The starting design is an antibody Fv modelled against an inhibitor I9 domain-containing protein from Rhizoctonia solani. It lies across the target's strands, with VL reaching toward a neighbouring helix.

Target sequence: MKVYMILFKETVTDDEIADYTNKLEESGGRLKYDYSPLMKAMAAWIPDDCIQSFSRDPIVESMEPDGIATTQG

Starting design: VH: QVQLQQSGPELVKPGVSVKISCKASGYFRTLEAFYWVKQRPGQGLEWIGWIQPYYGYTKYNEKFKGKATLTADTSSSTASMQLSSLTSEDSAVYFCARDDEDDVVYWGQGTSVTVSS VL: DIVLTQSPASLAVSLGQRATISCRASESLSTYSSVDMNWYQQKPGQPPKLLIYRASTLDSGIPARFSGSGSRTDFTLTINPVEADDVATYYCQQNRAGIYTFGSGTKLEIK

Co-folded model of the target and the binder:
Amino acid sequence: MKVYMILFKETVTDDEIADYTNKLEESGGRLKYDYSPLMKAMAAWIPDDCIQSFSRDPIVESMEPDGIATTQG
Amino acid sequence: QVQLQQSGPELVKPGVSVKISCKASGYFRTLEAFYWVKQRPGQGLEWIGWIQPYYGYTKYNEKFKGKATLTADTSSSTASMQLSSLTSEDSAVYFCARDDEDDVVYWGQGTSVTVSS
Amino acid sequence: DIVLTQSPASLAVSLGQRATISCRASESLSTYSSVDMNWYQQKPGQPPKLLIYRASTLDSGIPARFSGSGSRTDFTLTINPVEADDVATYYCQQNRAGIYTFGSGTKLEIK
Repeated sequence: MKVYMILFKETVTDDEIADYTNKLEESGGRLKYDYSPLMKAMAAWIPDDCIQSFSRDPIVESMEPDGIATTQG
Repeated sequence: QVQLQQSGPELVKPGVSVKISCKASGYFRTLEAFYWVKQRPGQGLEWIGWIQPYYGYTKYNEKFKGKATLTADTSSSTASMQLSSLTSEDSAVYFCARDDEDDVVYWGQGTSVTVSS
Repeated sequence: DIVLTQSPASLAVSLGQRATISCRASESLSTYSSVDMNWYQQKPGQPPKLLIYRASTLDSGIPARFSGSGSRTDFTLTINPVEADDVATYYCQQNRAGIYTFGSGTKLEIK
């Protein structure tokens, strides 16, 4: 299970995001950060076998995995 | 393996600002956040807020809005907190902390801030 | 906002006996697959040390005499057997949706 940043489309309602979050958690995922109301976005753990389903949901603008951030030293 | 090194103790006068820092050794993940926690002498732990350095996103405990400002520099792997308009109520140890992808949390050693007249 | 009510505020336990610390949340911290409750130990002059995350998962390097249990609103940290090195203050902490709350702490002493 990996952490993803999920950005929702600007027109998406809070209720639609809540429904999405509930489905995610019912599938074994877990909300990590809620960026609302400032942004329509969240960070969540997503089970590997569910990634495509949740990334292809019509309310999702983009979904990016957590990655290694390297310093330019 | 992540180590967090905080800046040294601060002795400051009321009414000024102070900036304390927290440097992570090694690299960090893009969705990780640095958390800041206040502890007054003999008292419990208060969450101040967090910052995600890669995206620049912040979240604040409402009690600390206007008091604390969180910034970060990804090129130096350093998170900073500025405390403004200091009073004796701001005298405390301030901890930074950072979680990893498995909810494991790493804590800095703490920075003592003493506000004296 | 989620409120964590921790009890007792202080606890004196003989070496080798069991210590039990309770934390009650004002809202459920459980979902279908996860629980957003953590336990910390803090000794004077030191940062908090994570003991248990997700209510019952022992952090790496923490002795098995520490255990966590509970779900929804009622959570327990158990230390069995208590050793001299366990003298500390213990905090529960929740982190639902990236919002953090700490319990008021329980000071453990050896009697």

Numbering is sequential along each chain. Binder residues are marked VH or VL, and unmarked ones belong to the target. CDR-H1 runs along the Asp66–Ala69 loop, CDR-H2 covers Met5, Tyr33 and Tyr35, and CDR-H3 and VL face the charged Glu25, Arg30 and Lys32. All structures and binding effects here are computed and would need confirming at the bench.

The first mutant is VH Tyr57Asn + VH Asp100Gly + VL Thr31Ile. VH Tyr57 rests against Met5, Tyr35 and Met39, VH Asp100 grazes Lys32, and VL Thr31 touches Glu25. This variant is likely to bind far less avidly than the start, which remains the working design. No reliable pose emerges, but a small polar asparagine seems a poor cover for that greasy patch.

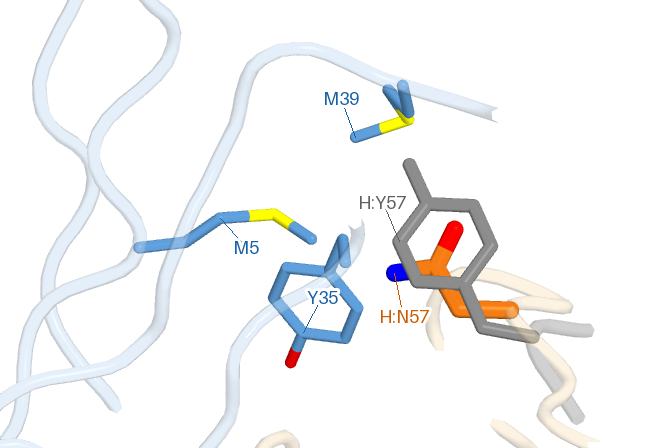
VH Tyr57Asn near Met5, Tyr35 and Met39, with the old side chain gray, the new one orange and target residues blue. Each close-up shows one of several predicted models, with close polar atoms joined by dashes; the description keeps to bonds found in a majority of the models.

In VH Leu31Phe + VH Tyr55Trp, the original leucine contacts Val3, Tyr4, Met5 and Asp66, and the tyrosine contacts Met5. Here predicted binding gets worse. The phenylalanine keeps leucine's partners while the tryptophan leaves Met5, so the extra bulk appears to buy nothing.

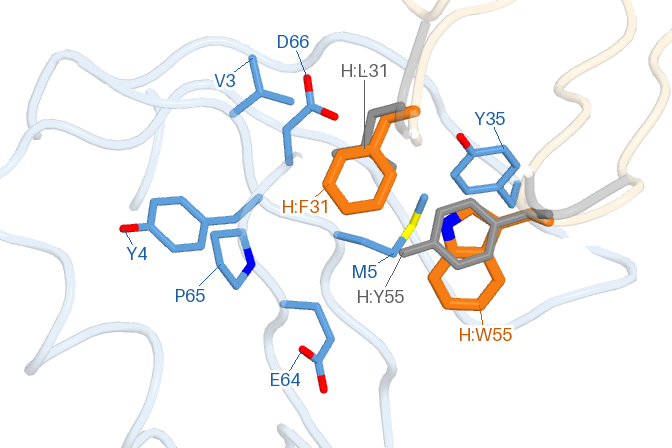
VH Leu31Phe + VH Tyr55Trp beside Val3, Tyr4, Met5 and Asp66.

VH Tyr27Asn + VH Arg29Phe replaces a tyrosine lying against Ile68 and an arginine salt-bridged to Asp66. This binder should bind much less avidly than the working design. Its placement is uncertain, though phenylalanine's inability to pair with a carboxylate is one plausible cause.

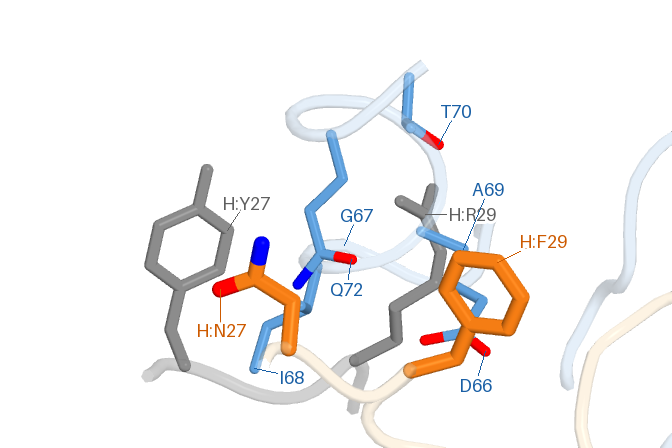
VH Tyr27Asn + VH Arg29Phe near Asp66, Gly67 and Ile68.

VH Arg29Ser + VH Tyr57Phe + VL Gly98Ser alters the Asp66 salt bridge, the ring over Met5, Tyr35 and Met39, and a glycine backbone-bonded to Lys32. The modelled grip loosens sharply. VH Phe57 keeps its neighbours, but VH Ser29 offers Asp66 only a hydrogen bond. VL Ser98 bonds to the Asp34 backbone instead of Lys32, and VL Ala97 loses Leu31 and Asp34. The missing charge and the rearranged CDR-L3 could both matter.

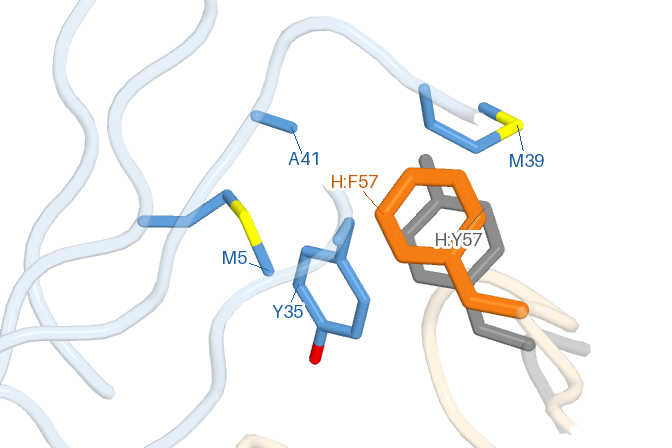
VH Tyr57Phe with Met5, Tyr35 and Met39.

Next comes VH Thr30Arg + VH Leu31Asp + VH Tyr55Phe. The threonine hydrogen-bonds to Asp66 and Gly67, while the leucine and tyrosine share Met5. The prediction says drop it, as binding is far worse. The complex is not modelled convincingly, but an aspartate between hydrophobic residues and the acidic Asp66 is probably costly.

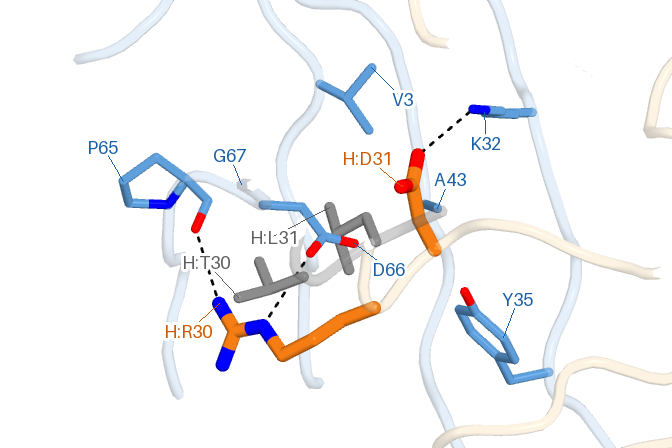
VH Thr30Arg + VH Leu31Asp near Val3, Asp66 and Gly67.

VH Ala33Ile + VH Gln52Met changes an alanine tucked against Tyr33 and a glutamine hydrogen-bonded to Tyr35. With these in place, computed binding is much weaker than for the working design. There is no dependable pose to inspect; isoleucine may crowd Tyr33, and methionine is a poor hydrogen-bond partner.

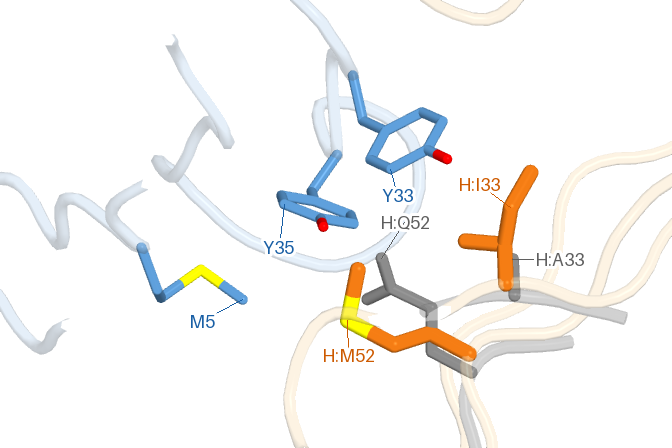
VH Ala33Ile + VH Gln52Met beside Tyr33 and Tyr35.

VH Arg29Ser + VH Glu101Arg + VL Gly98Ser revisits the Asp66 salt bridge and the Lys32 backbone bond. It also reverses a glutamate that sits near Asp66 and bonds to Trp45 through its backbone. This variant is likely to bind far less avidly, and it finds no clear position. Any relief of charge repulsion apparently fails to offset two substitutions that already fared badly together.

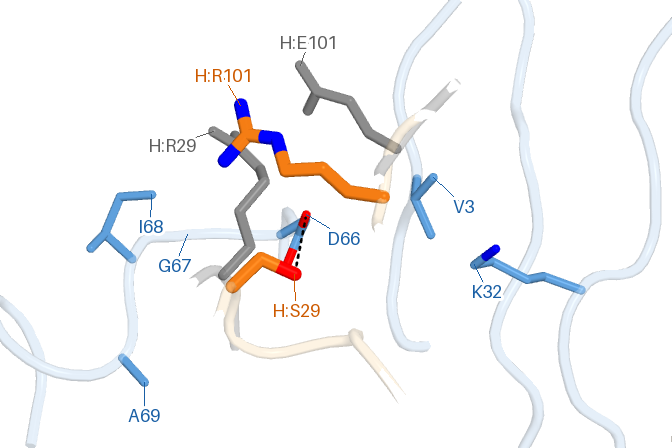
VH Arg29Ser + VH Glu101Arg near Lys32, Asp66 and Gly67.

In VH Tyr27Arg + VH Tyr57Arg + VL Asp36Pro, the old residues touch Ile68, cover the Met5 patch and pair with Arg30, respectively. Predicted binding gets much worse. The pose is unresolved, but charges facing hydrophobic surfaces and a backbone-restricting proline are all suspects.

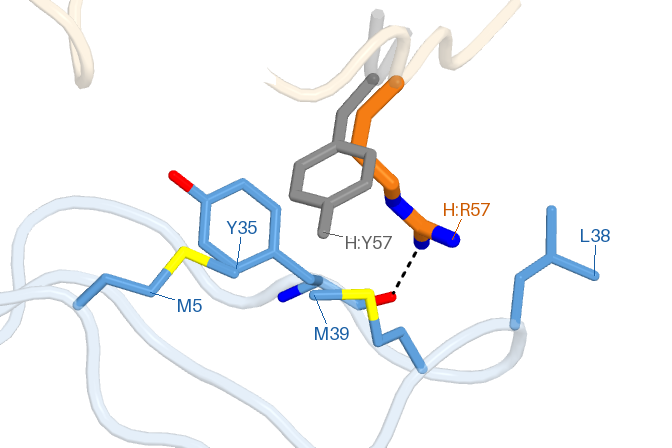
VH Tyr57Arg near Met5, Tyr35 and Met39.

VH Glu32Thr + VL Thr31Asn + VL Asp36Asn replaces a glutamate with no stable target contact, the threonine on Glu25 and the aspartate paired with Arg30. This binder should bind more avidly, and it becomes the working design. VL Asn36 holds Arg30 by a hydrogen bond, and VH Arg29 adds one to the Asp66 backbone. The other new residues make no lasting contact, and some contacts elsewhere lapse. Shedding two negative charges may suit this acidic target, but the credit cannot be divided.

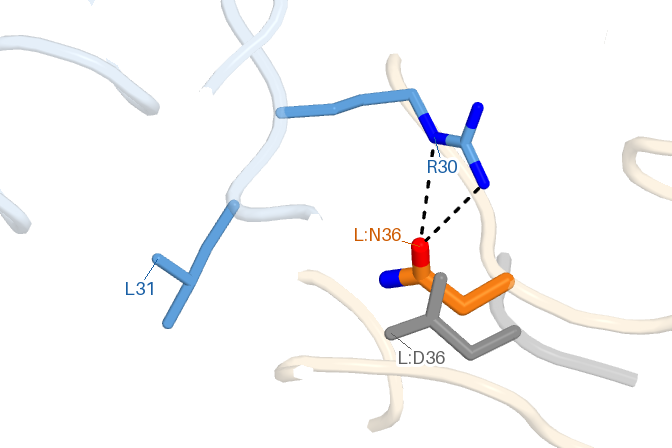
VL Asp36Asn beside Arg30 and Leu31.

On that background comes VH Thr30Ser + VH Lys59Leu. The threonine bonds to Asp66 and Gly67, and the lysine to the Asp34 backbone. The modelled grip tightens, making this the new working design. Serine keeps the hydrogen bonds with a smaller side chain, leucine makes no stable contact, and VH Tyr57 gains contact with Met5. Slightly easier seating is possible, though the contacts do not clearly explain the gain.

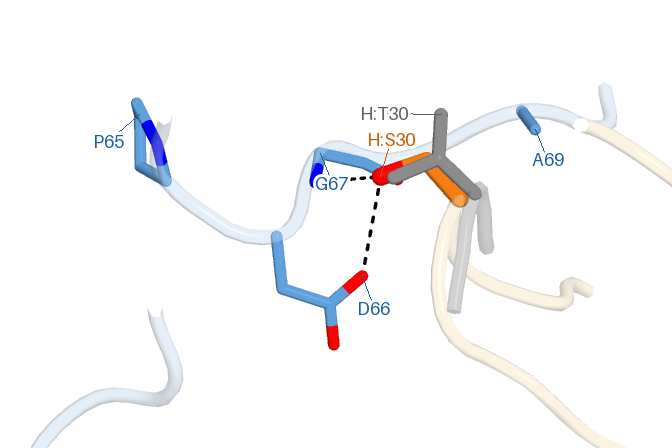
VH Thr30Ser beside Asp66, Gly67 and Ala69.

VH Phe28Thr + VH Ser30Ile changes a phenylalanine that lies against Ala69 and bonds to its backbone, plus the serine bonded to Asp66 and Gly67. This is a predicted drop, binding far worse. Both positions keep their backbone bonds, but the ring contact and the hydroxyl's bonds disappear, as does VH Glu101's bond to Trp45. The backbone alone seems insufficient along this loop.

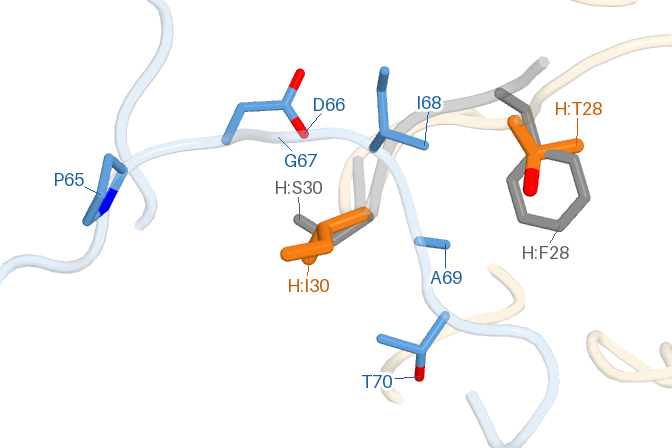
VH Phe28Thr + VH Ser30Ile along Asp66, Gly67 and Ala69.

In VH Gly26Val + VH Ala33Thr + VL Arg96Asn, the glycine has no regular partner, the alanine brushes Tyr33, and the arginine pairs with Glu25 and touches Leu31. With these substitutions, expected binding is much weaker than for the working design. VL Asn96 reaches neither partner, while VH Trp50 loses Tyr33 and VH Tyr57 loses Tyr35. A new salt bridge from VH Asp103 to Lys32 apparently cannot compensate.

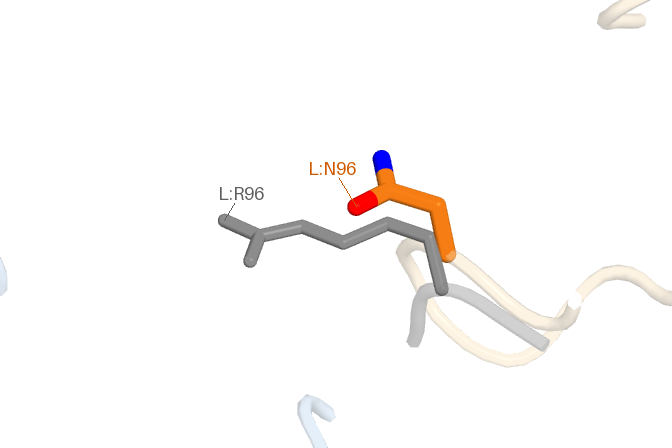
VL Arg96Asn, with the old binder laid onto the new pose and no target residue close enough to draw.

Then there is VH Leu31Phe + VH Tyr54Phe + VH Asp103Tyr. The leucine now sits among Val3, Met5, Ala43 and Asp66, the tyrosine touches Ala69, and the aspartate pairs with Arg30 beside Trp45. This variant is likely to bind far less avidly. VH Phe31 loses Val3 and Ala43, VH Phe54 leaves Ala69, and VH Tyr103 only skims Arg30. The lost salt bridge probably contributes, especially as VL Asn36 also releases Arg30.

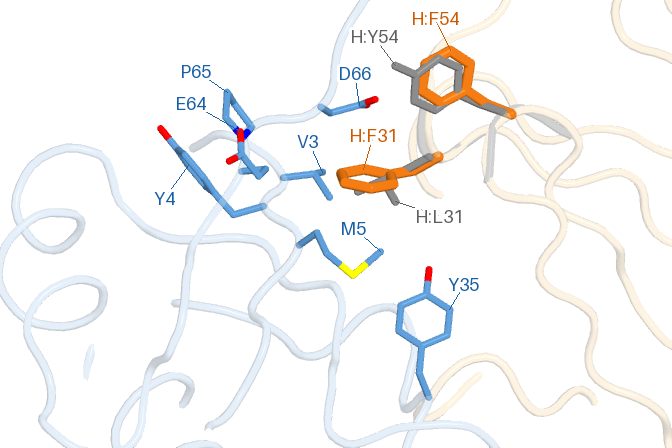
VH Leu31Phe + VH Tyr54Phe near Val3, Met5 and Asp66.

VH Phe28Tyr + VH Asp99Pro + VL Asn31Glu alters the ring on Ala69, an aspartate holding Lys32 and Tyr33, and an asparagine that now hydrogen-bonds to Asn22 and Glu25. Computed binding gets much worse, with no trustworthy pose. Proline cannot pair with Lys32, and the new glutamate may repel Glu25.

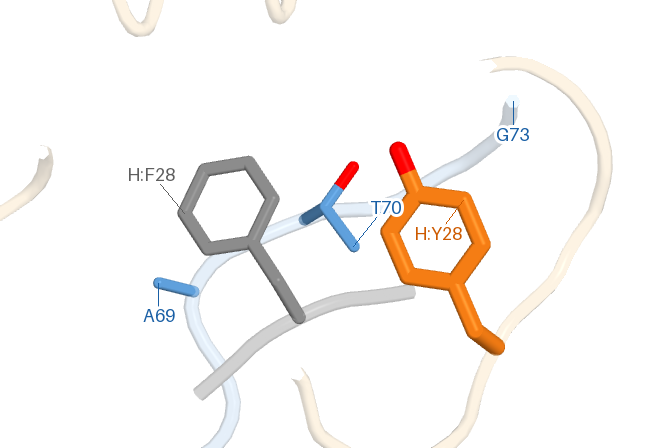
VH Phe28Tyr laid onto the earlier design's pose, near Ala69 and Thr70.

VH Arg29Leu + VH Asp100Trp swaps the arginine paired with Asp66 and an aspartate whose backbone bonds to Lys32. This binder should bind far less avidly than the working design. The model cannot place it securely; the salt bridge is again impossible, and tryptophan may crowd CDR-H3.

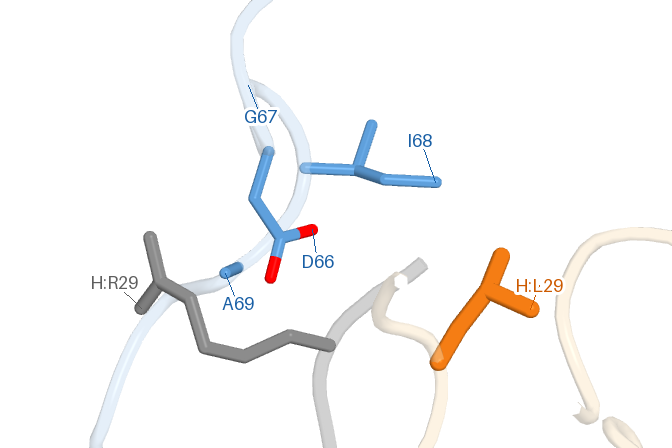
VH Arg29Leu near Asp66 and Gly67.

In VH Tyr27Leu + VH Gln52Tyr + VL Asn95Glu, only the glutamine currently has a consistent partner, Tyr35. The predicted grip loosens greatly. The pose is too uncertain to read, but tyrosine may be unable to reproduce glutamine's hydrogen bond in that space.

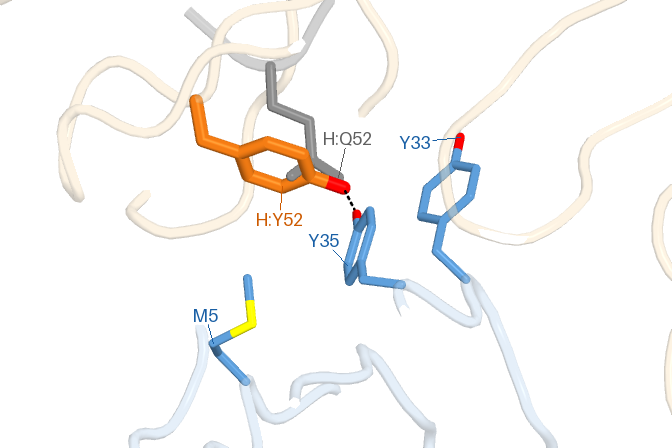
VH Gln52Tyr beside Met5, Tyr33 and Tyr35.

VH Phe28Leu + VH Arg29Lys + VL Tyr32His changes residues that meet Ala69, Asp66, and Glu25 with Glu26, respectively. The computed verdict is to drop it, since it binds far worse. Histidine keeps its neighbours, but leucine loses the Ala69 backbone bond, and lysine stays near Asp66 without a salt bridge. Arginine's reach and shape may matter as well as its charge.

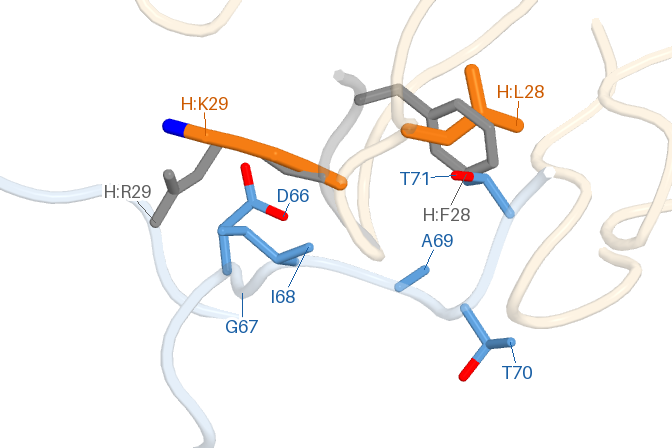
VH Phe28Leu + VH Arg29Lys along Asp66, Gly67 and Ala69.

The best design therefore carries VH Thr30Ser + VH Glu32Thr + VH Lys59Leu + VL Thr31Asn + VL Asp36Asn. It is predicted to bind far better than the start, with moderate confidence in the modelled interface.

Final design: VH: QVQLQQSGPELVKPGVSVKISCKASGYFRSLTAFYWVKQRPGQGLEWIGWIQPYYGYTLYNEKFKGKATLTADTSSSTASMQLSSLTSEDSAVYFCARDDEDDVVYWGQGTSVTVSS VL: DIVLTQSPASLAVSLGQRATISCRASESLSNYSSVNMNWYQQKPGQPPKLLIYRASTLDSGIPARFSGSGSRTDFTLTINPVEADDVATYYCQQNRAGIYTFGSGTKLEIK

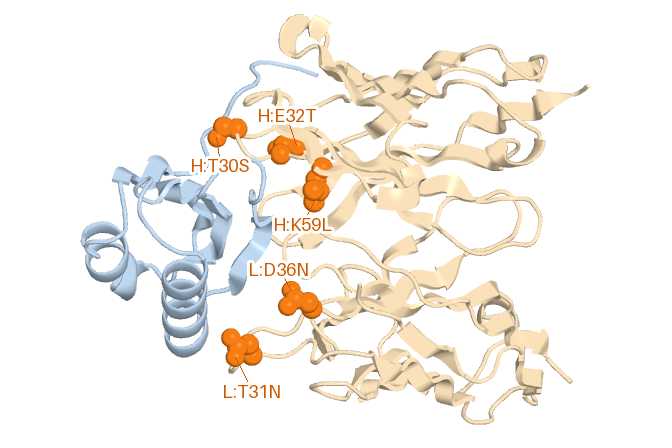
The whole final complex, with the target pale blue, the binder pale orange and side chains that differ from the start as orange spheres.

Since substitutions always came in groups, preferences at single positions are inferences. Along the Asp66–Ala69 loop, the predictions favor backbone pairing supported by phenylalanine at VH 28, arginine at VH 29 and a small hydroxyl side chain at VH 30. Around Met5, Tyr33 and Tyr35, they favor leucine at VH 31, the aromatic VH Trp50, Tyr55 and Tyr57, a small residue at VH 33 and a hydrogen-bonding glutamine at VH 52.

On the charged side, they favor VH Asp99 for Lys32, VH Asp103 for Arg30 and VL Arg96 for Glu25, with glycine at VL 98. Neutral asparagines work at VL 31 and 36, and VH 32 and 59 need no charge. What the predictions disfavor is extra bulk or charge on the hydrophobic patch, prolines at contact positions, and giving up the salt bridges made by VH 29, 99 and 103 or VL 96.